The target is the thiamine biosynthesis protein ThiJ from Porphyromonas: MSKTAYIILADGFEETEAMGAWDALRRGGVEATFVSINDTTSVEGAHGLHFTADHTIDEIRRQPADAIALPGGATGTENLYQSDKVRDLITSQLRDGRLVGAMCAAPSVLGRMGLLRGKRATAYPGWEKYLEGAEVVETEAVVDGQIITARGPRYCFAYGVAILSQLEGRDKAAEVARGLLLHEQVAPLDI

The starting design is a 64-residue minibinder: NRLTQDDRDELEFIRKDARRFLGDIVEDGRSGRMPLPEAAKFYPAAKKNYARRRARVLRRAAAR

Predicted starting complex, target first:
């Protein structure tokens, strides 16, 4: 049976972070799908992408996934945090031993819920103050038990690969990372 | 008075959380930690979310 993941989208979601996680997971053979927290599948991204998710959060309430992933975006993160349905989904996921990923501003959702106490975590610069009780680390992605956090949009593929490593193991994750050129060293952009 | 103690505790949490979070947005905008145009869009969106959350508690209490 293929592993499953839900990318949880609120209005204001960071488009790159959502798509990068989804793409890396799909490359790894995970059935990754998009879930809107709205009453409909229609969602607007932080930079104006008009997007149609695969499901609404109400539709998947009784269909848990092996992982959920929260993209960032300042407004998207706040919309996620303020949603009772999102907080309930996160709580249920962790209670049942399943994975929760959050990147950029979105780790603040977990921190503000008190779920990062005693854990190593990262977030977008300026959002670390909301990782209450965490050991804040400055790295691209962190795996600590069921929780995966990642720093910012540059690291959207590292984020997805980190989740994949917990779903399918290190060898599969390394294979996907090579195909994404994550460790390639080339000359920086000259501008 | 339809408000339970749980309702009052929730309203107080919302008030304190909003004060901290909205204040952080203002300071991030002033200091440059968040680009000013982003802060200007984010602040009213966040404020609206807190208003909705407060209204939800009040509606629940009124329905009892």
């Amino acid at each position: 049976m293929s592993k499953t993941a839900y990318i949880i989208l609120a209005d204001g979601f960071e488009e790159t972070e959502a798509m990068g996680a989804w793409d890396a997971l799909r490359r790894g053979g995970v059935e990754a799908t998009f879930v809107s927290i709205n009453d409909t599948t229609s969602v607007e991204g932080a930079h104006g992408l008009h997007f149609t998710a695969d499901h609404t959060i109400d539709e998947i309430r009784r269909q848990p996934a092996d992982a959920i992933a929260l993209p960032g975006g300042a407004t998207g993160t706040e919309n996620l945090y303020q949603s009772d349905k999102v907080r309930d989904l996160i709580t249920s996921q962790l209670r049942d031993g399943r994975l929760v990923g959050a990147m950029c501003a979105a780790p603040s959702v977990l921190g503000r819920m008190g779920l990062l106490r005693g854990k190593r975590a990262t977030a977008y610069p300026g959002w670390e103050k909301y990782l209450e009780g965490a050991e804040v680390v400055e790295t691209e992605a962190v795996v600590d038990g069921q929780i995966i956090t990642a720093r910012g949009p540059r690291y959207c593929f590292a984020y997805g690969v980190a989740i994949l490593s917990q779903l399918e193991g290190r060898d599969k994750a390394a294979e996907v990372a090579r195909g994404l050129l994550l460790h390639e060293q080339v000359a920086p952009l000259d501008i | 008075n339809r408000l339970t103690q749980d309702d009052r505790d929730e309203l107080e949490f919302i008030r304190k959380d909003a004060r901290r979070f909205l204040g952080d947005i203002v300071e991030d905008g002033r200091s440059g930690r968040m680009p000013l145009p982003e802060a200007a869009k984010f602040y009213p969106a966040a404020k609206k979310n807190y208003a909705r959350r407060r209204a939800r508690v009040l509606r629940r209490a009124a329905a009892r």

Two binder helices face a site that includes the target's helical residues from Ala74 to Arg87, Arg112, Lys129 and Tyr130, and its loop residues Trp127 and Glu132. Below, residues numbered up to 64 are the binder's, and higher numbers are the target's. All structures and binding effects here are computed, not measured.

What happens with lysine in place of Phe21 and leucine in place of Asn49? Phe21 lies against the target's Glu78, Arg112, Trp127 and Tyr130, while Asn49 hydrogen-bonds to Asn79 and touches Gln82.

Prediction: Computed binding goes down sharply, and the binder cannot be placed reliably. A charge among aromatic rings and a lost hydrogen bond may both contribute.

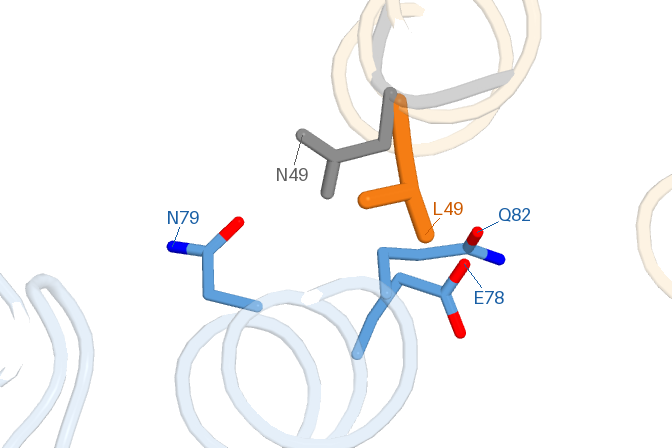
Leucine in place of Asn49 near Glu78, Asn79 and Gln82, overlaid on the earlier pose, with the old side chain gray, the new orange and target residues blue. The close-ups each come from a single predicted structure, whose polar contacts are dashed; the discussion ignores those that don't recur across predictions.

What about proline in place of Phe21, at that same contact on the first helix?

Prediction: The effect is computed to be very unfavorable, with no dependable pose. Proline probably distorts the helix and covers less of the target.

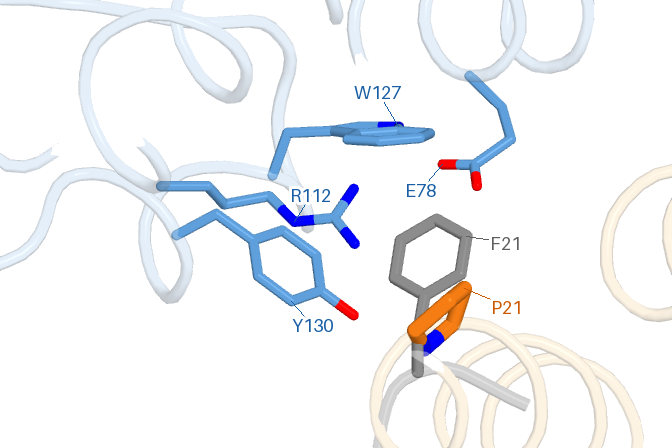
Proline in place of Phe21, overlaid on the earlier pose near target Glu78, Arg112, Trp127 and Tyr130.

On the second helix, Arg53 hydrogen-bonds to Gln82 and sits near the similarly charged Arg87. How does lysine in place of Arg53 fare?

Prediction: Computed binding goes down, and the pose becomes uncertain. Lysine keeps the charge but may lack arginine's reach and hydrogen-bonding geometry.

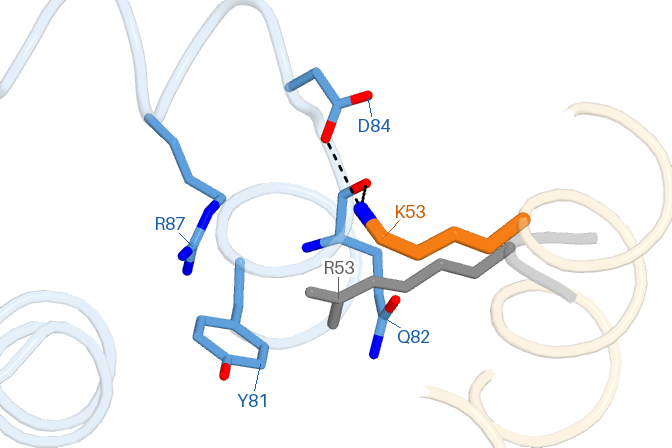
Lysine in place of Arg53, near target Tyr81, Gln82, Asp84 and Arg87.

What follows from lysine in place of Arg20 and glutamate in place of Arg33? Arg20 hydrogen-bonds to the Lys129 backbone, rests on Tyr130 and forms a salt bridge with Glu132. Arg33, in a loop, holds its positive charge near Lys129.

Prediction: Computed binding is about unchanged, so the start remains the working design. Lys20 only grazes Tyr130, Glu33 meets Gly126, and the binder's Ala46 gains contact with Glu78. Relief of repulsion may offset the losses at position 20.

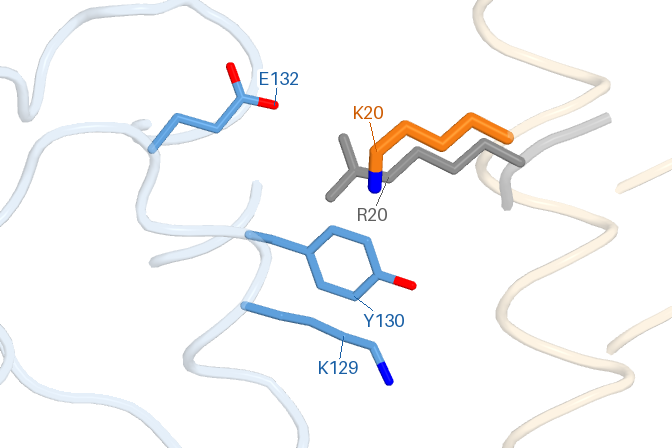
Lysine in place of Arg20, near target Lys129, Tyr130 and Glu132.

Arg20 and Phe21 both touch Tyr130. What does histidine in place of each do?

Prediction: The predicted effect is strongly negative, and no reliable arrangement emerges. Histidine may be too short at one position, too polar at the other, or both.

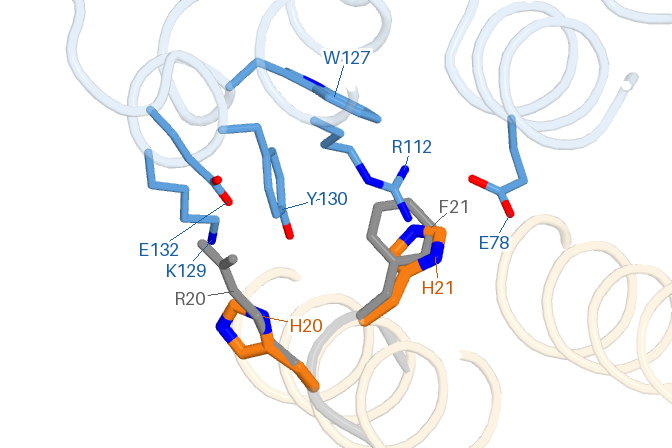
Histidines in place of Arg20 and Phe21, overlaid on the earlier pose near target Glu78, Arg112, Trp127, Lys129, Tyr130 and Glu132.

And tryptophan in place of Arg20, the partner of Glu132?

Prediction: Computed binding falls steeply, leaving the pose in doubt. Since the mutant with lysine here held level, a rigid, uncharged ring probably fits less well than a flexible, positive chain.

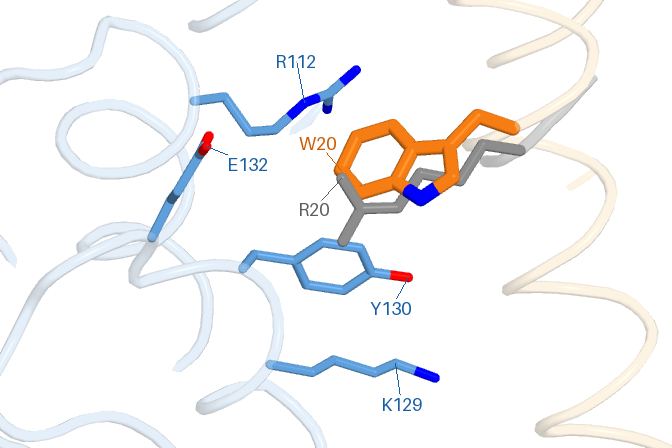
Tryptophan in place of Arg20, near target Arg112, Lys129, Tyr130 and Glu132.

Ala45, on the second helix, just brushes Thr75. What comes of valine in place of Ala45?

Prediction: Computed binding goes up, and this mutant becomes the working design. Val45 lightly touches Thr75, Glu78 and Asn79, while Phe21 loses contact with Glu78. The extra methyl groups may fill a little empty space.

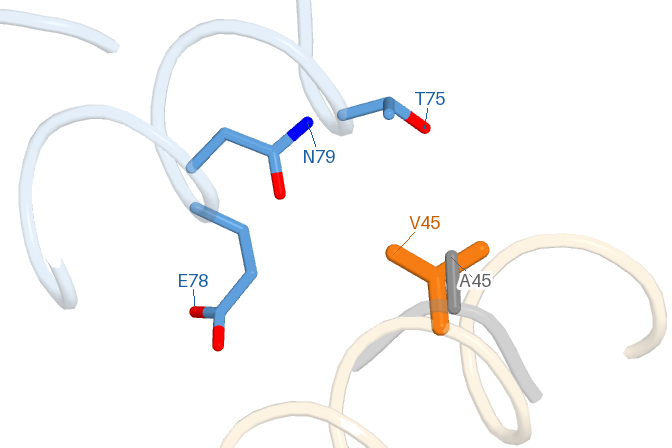
Valine in place of Ala45, near target Thr75, Glu78 and Asn79.

How about tyrosine in place of Phe21 with methionine in place of Arg53? Phe21 now lies against Arg112, Trp127 and Tyr130, and Arg53 still bonds to Gln82.

Prediction: The pair is computed to be very unfavorable, with no trustworthy pose. Burying a hydroxyl or losing the Gln82 bond could be responsible.

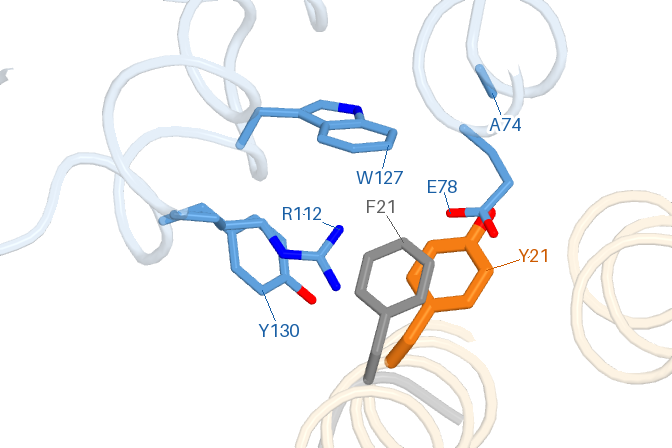
Tyrosine in place of Phe21, overlaid on the earlier pose near target Ala74, Glu78, Arg112, Trp127 and Tyr130.

Asp24 nestles against Lys129 and Tyr130, hydrogen-bonding to the latter. What does tryptophan in place of Asp24 do?

Prediction: The predicted effect is large and negative, and the binder's position is unresolved. The ring probably crowds a spot suited to a small hydrogen-bond acceptor.

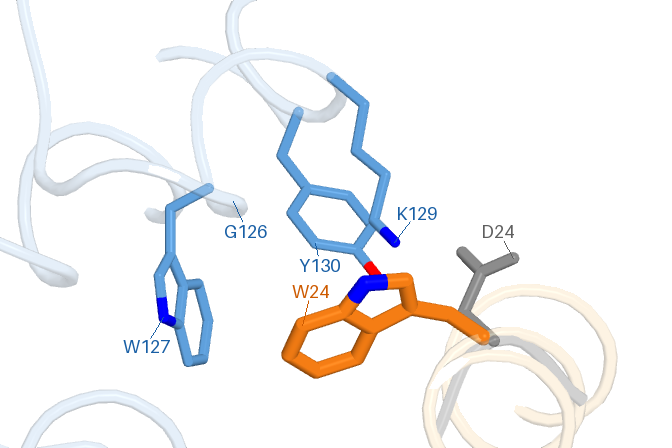
Tryptophan in place of Asp24, overlaid on the earlier pose near target Gly126, Trp127, Lys129 and Tyr130.

What of leucine in place of Phe13 and asparagine in place of Val45? Phe13 grazes Tyr81, and Val45 skims Thr75, Glu78 and Asn79.

Prediction: Computed binding goes down. Leu13 has no lasting contact, yet Asn45 meets Thr75 and hydrogen-bonds to Asn79, and Phe21 regains Glu78. These contacts do not readily explain the decline.

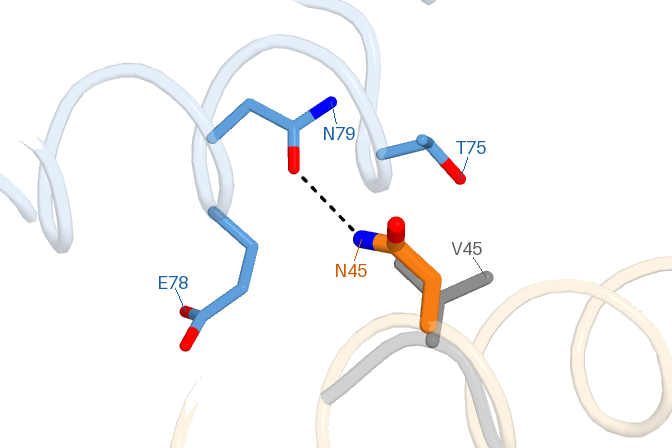
Asparagine in place of Val45, near target Thr75, Glu78 and Asn79.

Returning to the residue that bonds to Gln82 beside Arg87, what happens with asparagine in place of Arg53?

Prediction: The mutation is computed to be unfavorable. Asn53 keeps the Gln82 bond and Phe21 regains Glu78, but the binder's Asp17 loses a hydrogen bond to Tyr81. Arginine's length may help seat the helices.

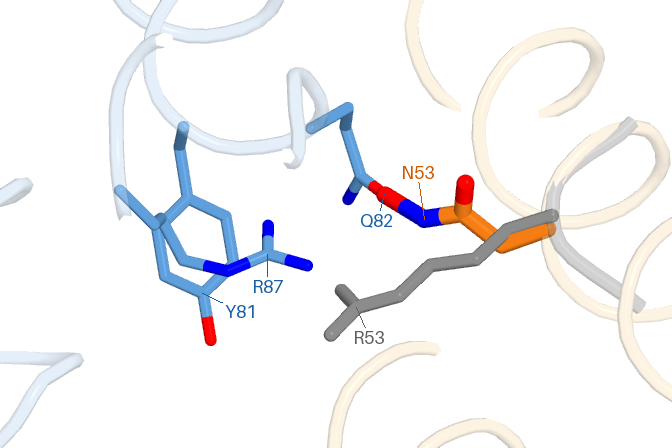
Asparagine in place of Arg53, near target Tyr81, Gln82 and Arg87.

How does glycine in place of Asp24, the neighbor of Lys129 and Tyr130, turn out?

Prediction: Computed binding drops far, with no settled pose. Glycine offers no side chain to bond with Tyr130 and probably loosens the helix.

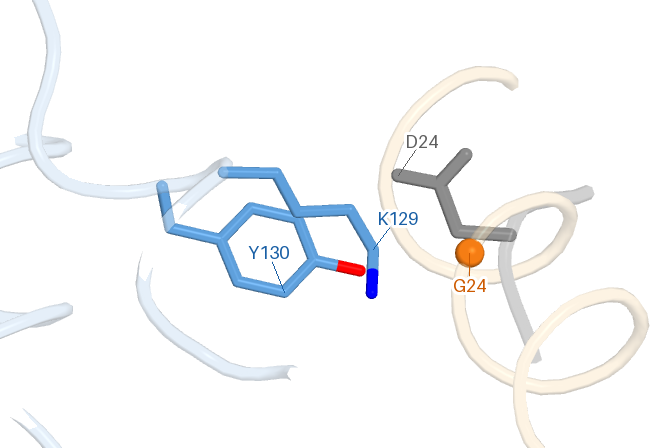
Glycine in place of Asp24, near target Lys129 and Tyr130.

Tyr50 leans on Gln82 and hydrogen-bonds to Arg112. What should we expect from serine in place of Tyr50?

Prediction: The predicted effect is strongly negative, and the docking is uncertain. Serine also has a hydroxyl, but is probably too short to reach Arg112 or cover Gln82.

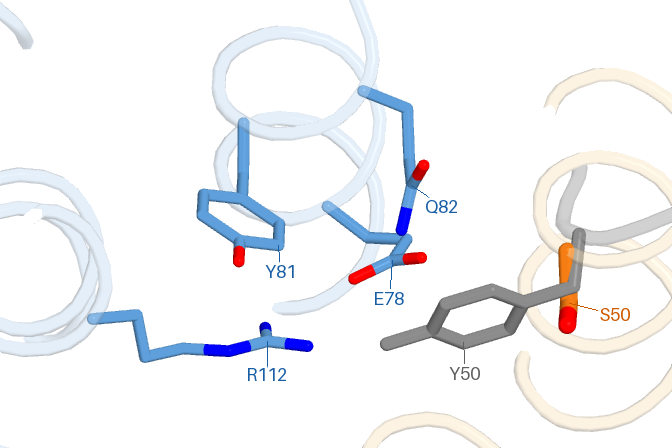
Serine in place of Tyr50, near target Glu78, Tyr81, Gln82 and Arg112.

What about proline in place of Asp17 with serine in place of Asn49? Asp17 touches and hydrogen-bonds to Tyr81 and forms a salt bridge with Arg112. Asn49 engages Asn79 and Gln82.

Prediction: This mutant is computed to be highly unfavorable and cannot be positioned reliably. A disturbed helix or lost polar contacts at either position could account for it.

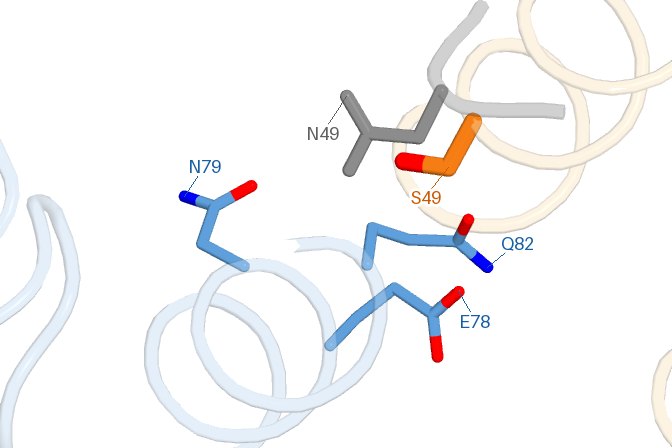
Serine in place of Asn49, near target Glu78, Asn79 and Gln82.

Phe13 makes glancing contact with Tyr81. What does aspartate in place of Phe13 do?

Prediction: Computed binding goes down sharply. Asp13 makes no consistent contact, though Val45 settles against Thr75. The interface hardly explains so large an effect; perhaps the ring supports the binder's own fold.

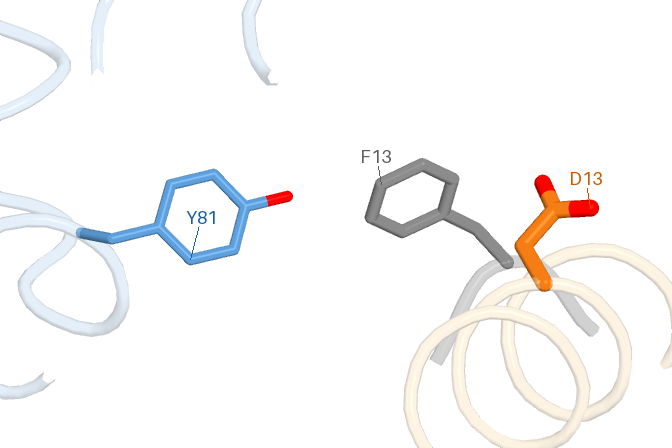
Aspartate in place of Phe13, near target Tyr81.

What happens with methionine in place of Phe21 and leucine in place of Phe42? Phe21 contacts Arg112, Trp127 and Tyr130, while Phe42, on the second helix, covers Ala74, Thr75, Glu78 and Trp127.

Prediction: The predicted effect is strongly positive, and this mutant becomes the working design. Met21 keeps the same partners, and Leu42 retains Ala74 and Glu78. The binder's Glu38 now meets Ala74, and Val45 sits against Thr75. Slimmer nonpolar side chains may let the second helix settle closer, though neither mutation can be credited alone.

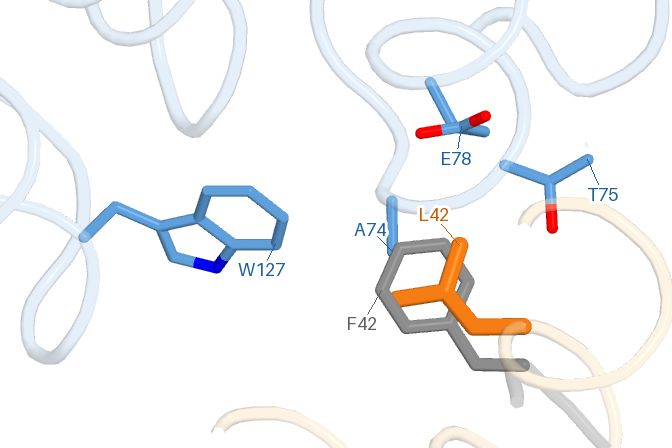
Leucine in place of Phe42, near target Ala74, Thr75, Glu78 and Trp127.

Asp17 holds Tyr81 and Arg112, and Glu38 rests on Ala74. What follows from tryptophan in place of Asp17 and tyrosine in place of Glu38?

Prediction: Computed binding falls a long way, without a credible pose. Losing the Arg112 salt bridge is a plausible cause, as is crowding by either ring.

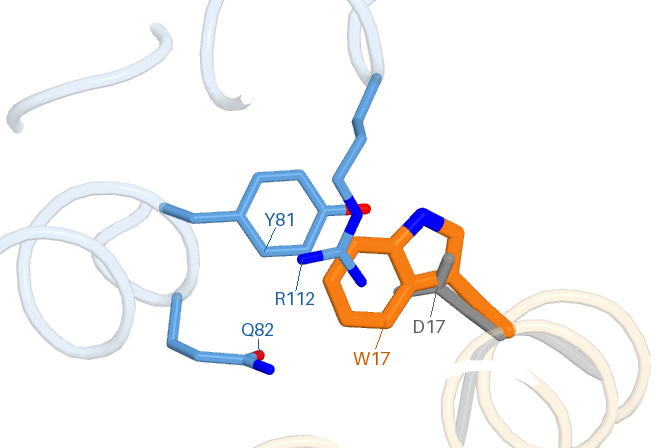
Tryptophan in place of Asp17, overlaid on the earlier pose near target Tyr81, Gln82 and Arg112.

The best design carries Met21, Leu42 and Val45, has a confidently modelled interface, and is predicted to bind far better than the start: NRLTQDDRDELEFIRKDARRMLGDIVEDGRSGRMPLPEAAKLYPVAKKNYARRRARVLRRAAAR

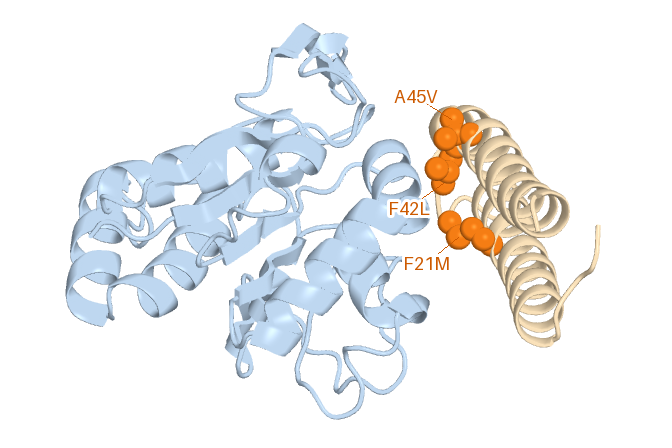
The final complex, with the target pale blue, the binder pale orange and side chains that differ from the start as orange spheres.

So what does this target want? The predictions favor moderately sized nonpolar side chains at the center: methionine at binder position 21, against the target's Arg112, Trp127 and Tyr130, together with leucine at 42 and valine at 45 along the helix bearing Ala74 and Thr75.

Around them, the predictions favor keeping polar partners of suitable reach: Asp17 and Tyr50 for Arg112, Asp24 for Tyr130, Asn49 for Asn79, Arg53 for Gln82, and a long positive side chain at 20. Phe13 is favored despite its slight contact. The modelled salt bridges from Asp28 to Lys129 and Arg56 to Asp84 remain untested. The predictions argue against proline or glycine in the first helix's contact face, tryptophan at 20 or 24, and shorter side chains at 50 or 53. Polar groups at 21 also look unfavorable, though they appear only alongside other mutations.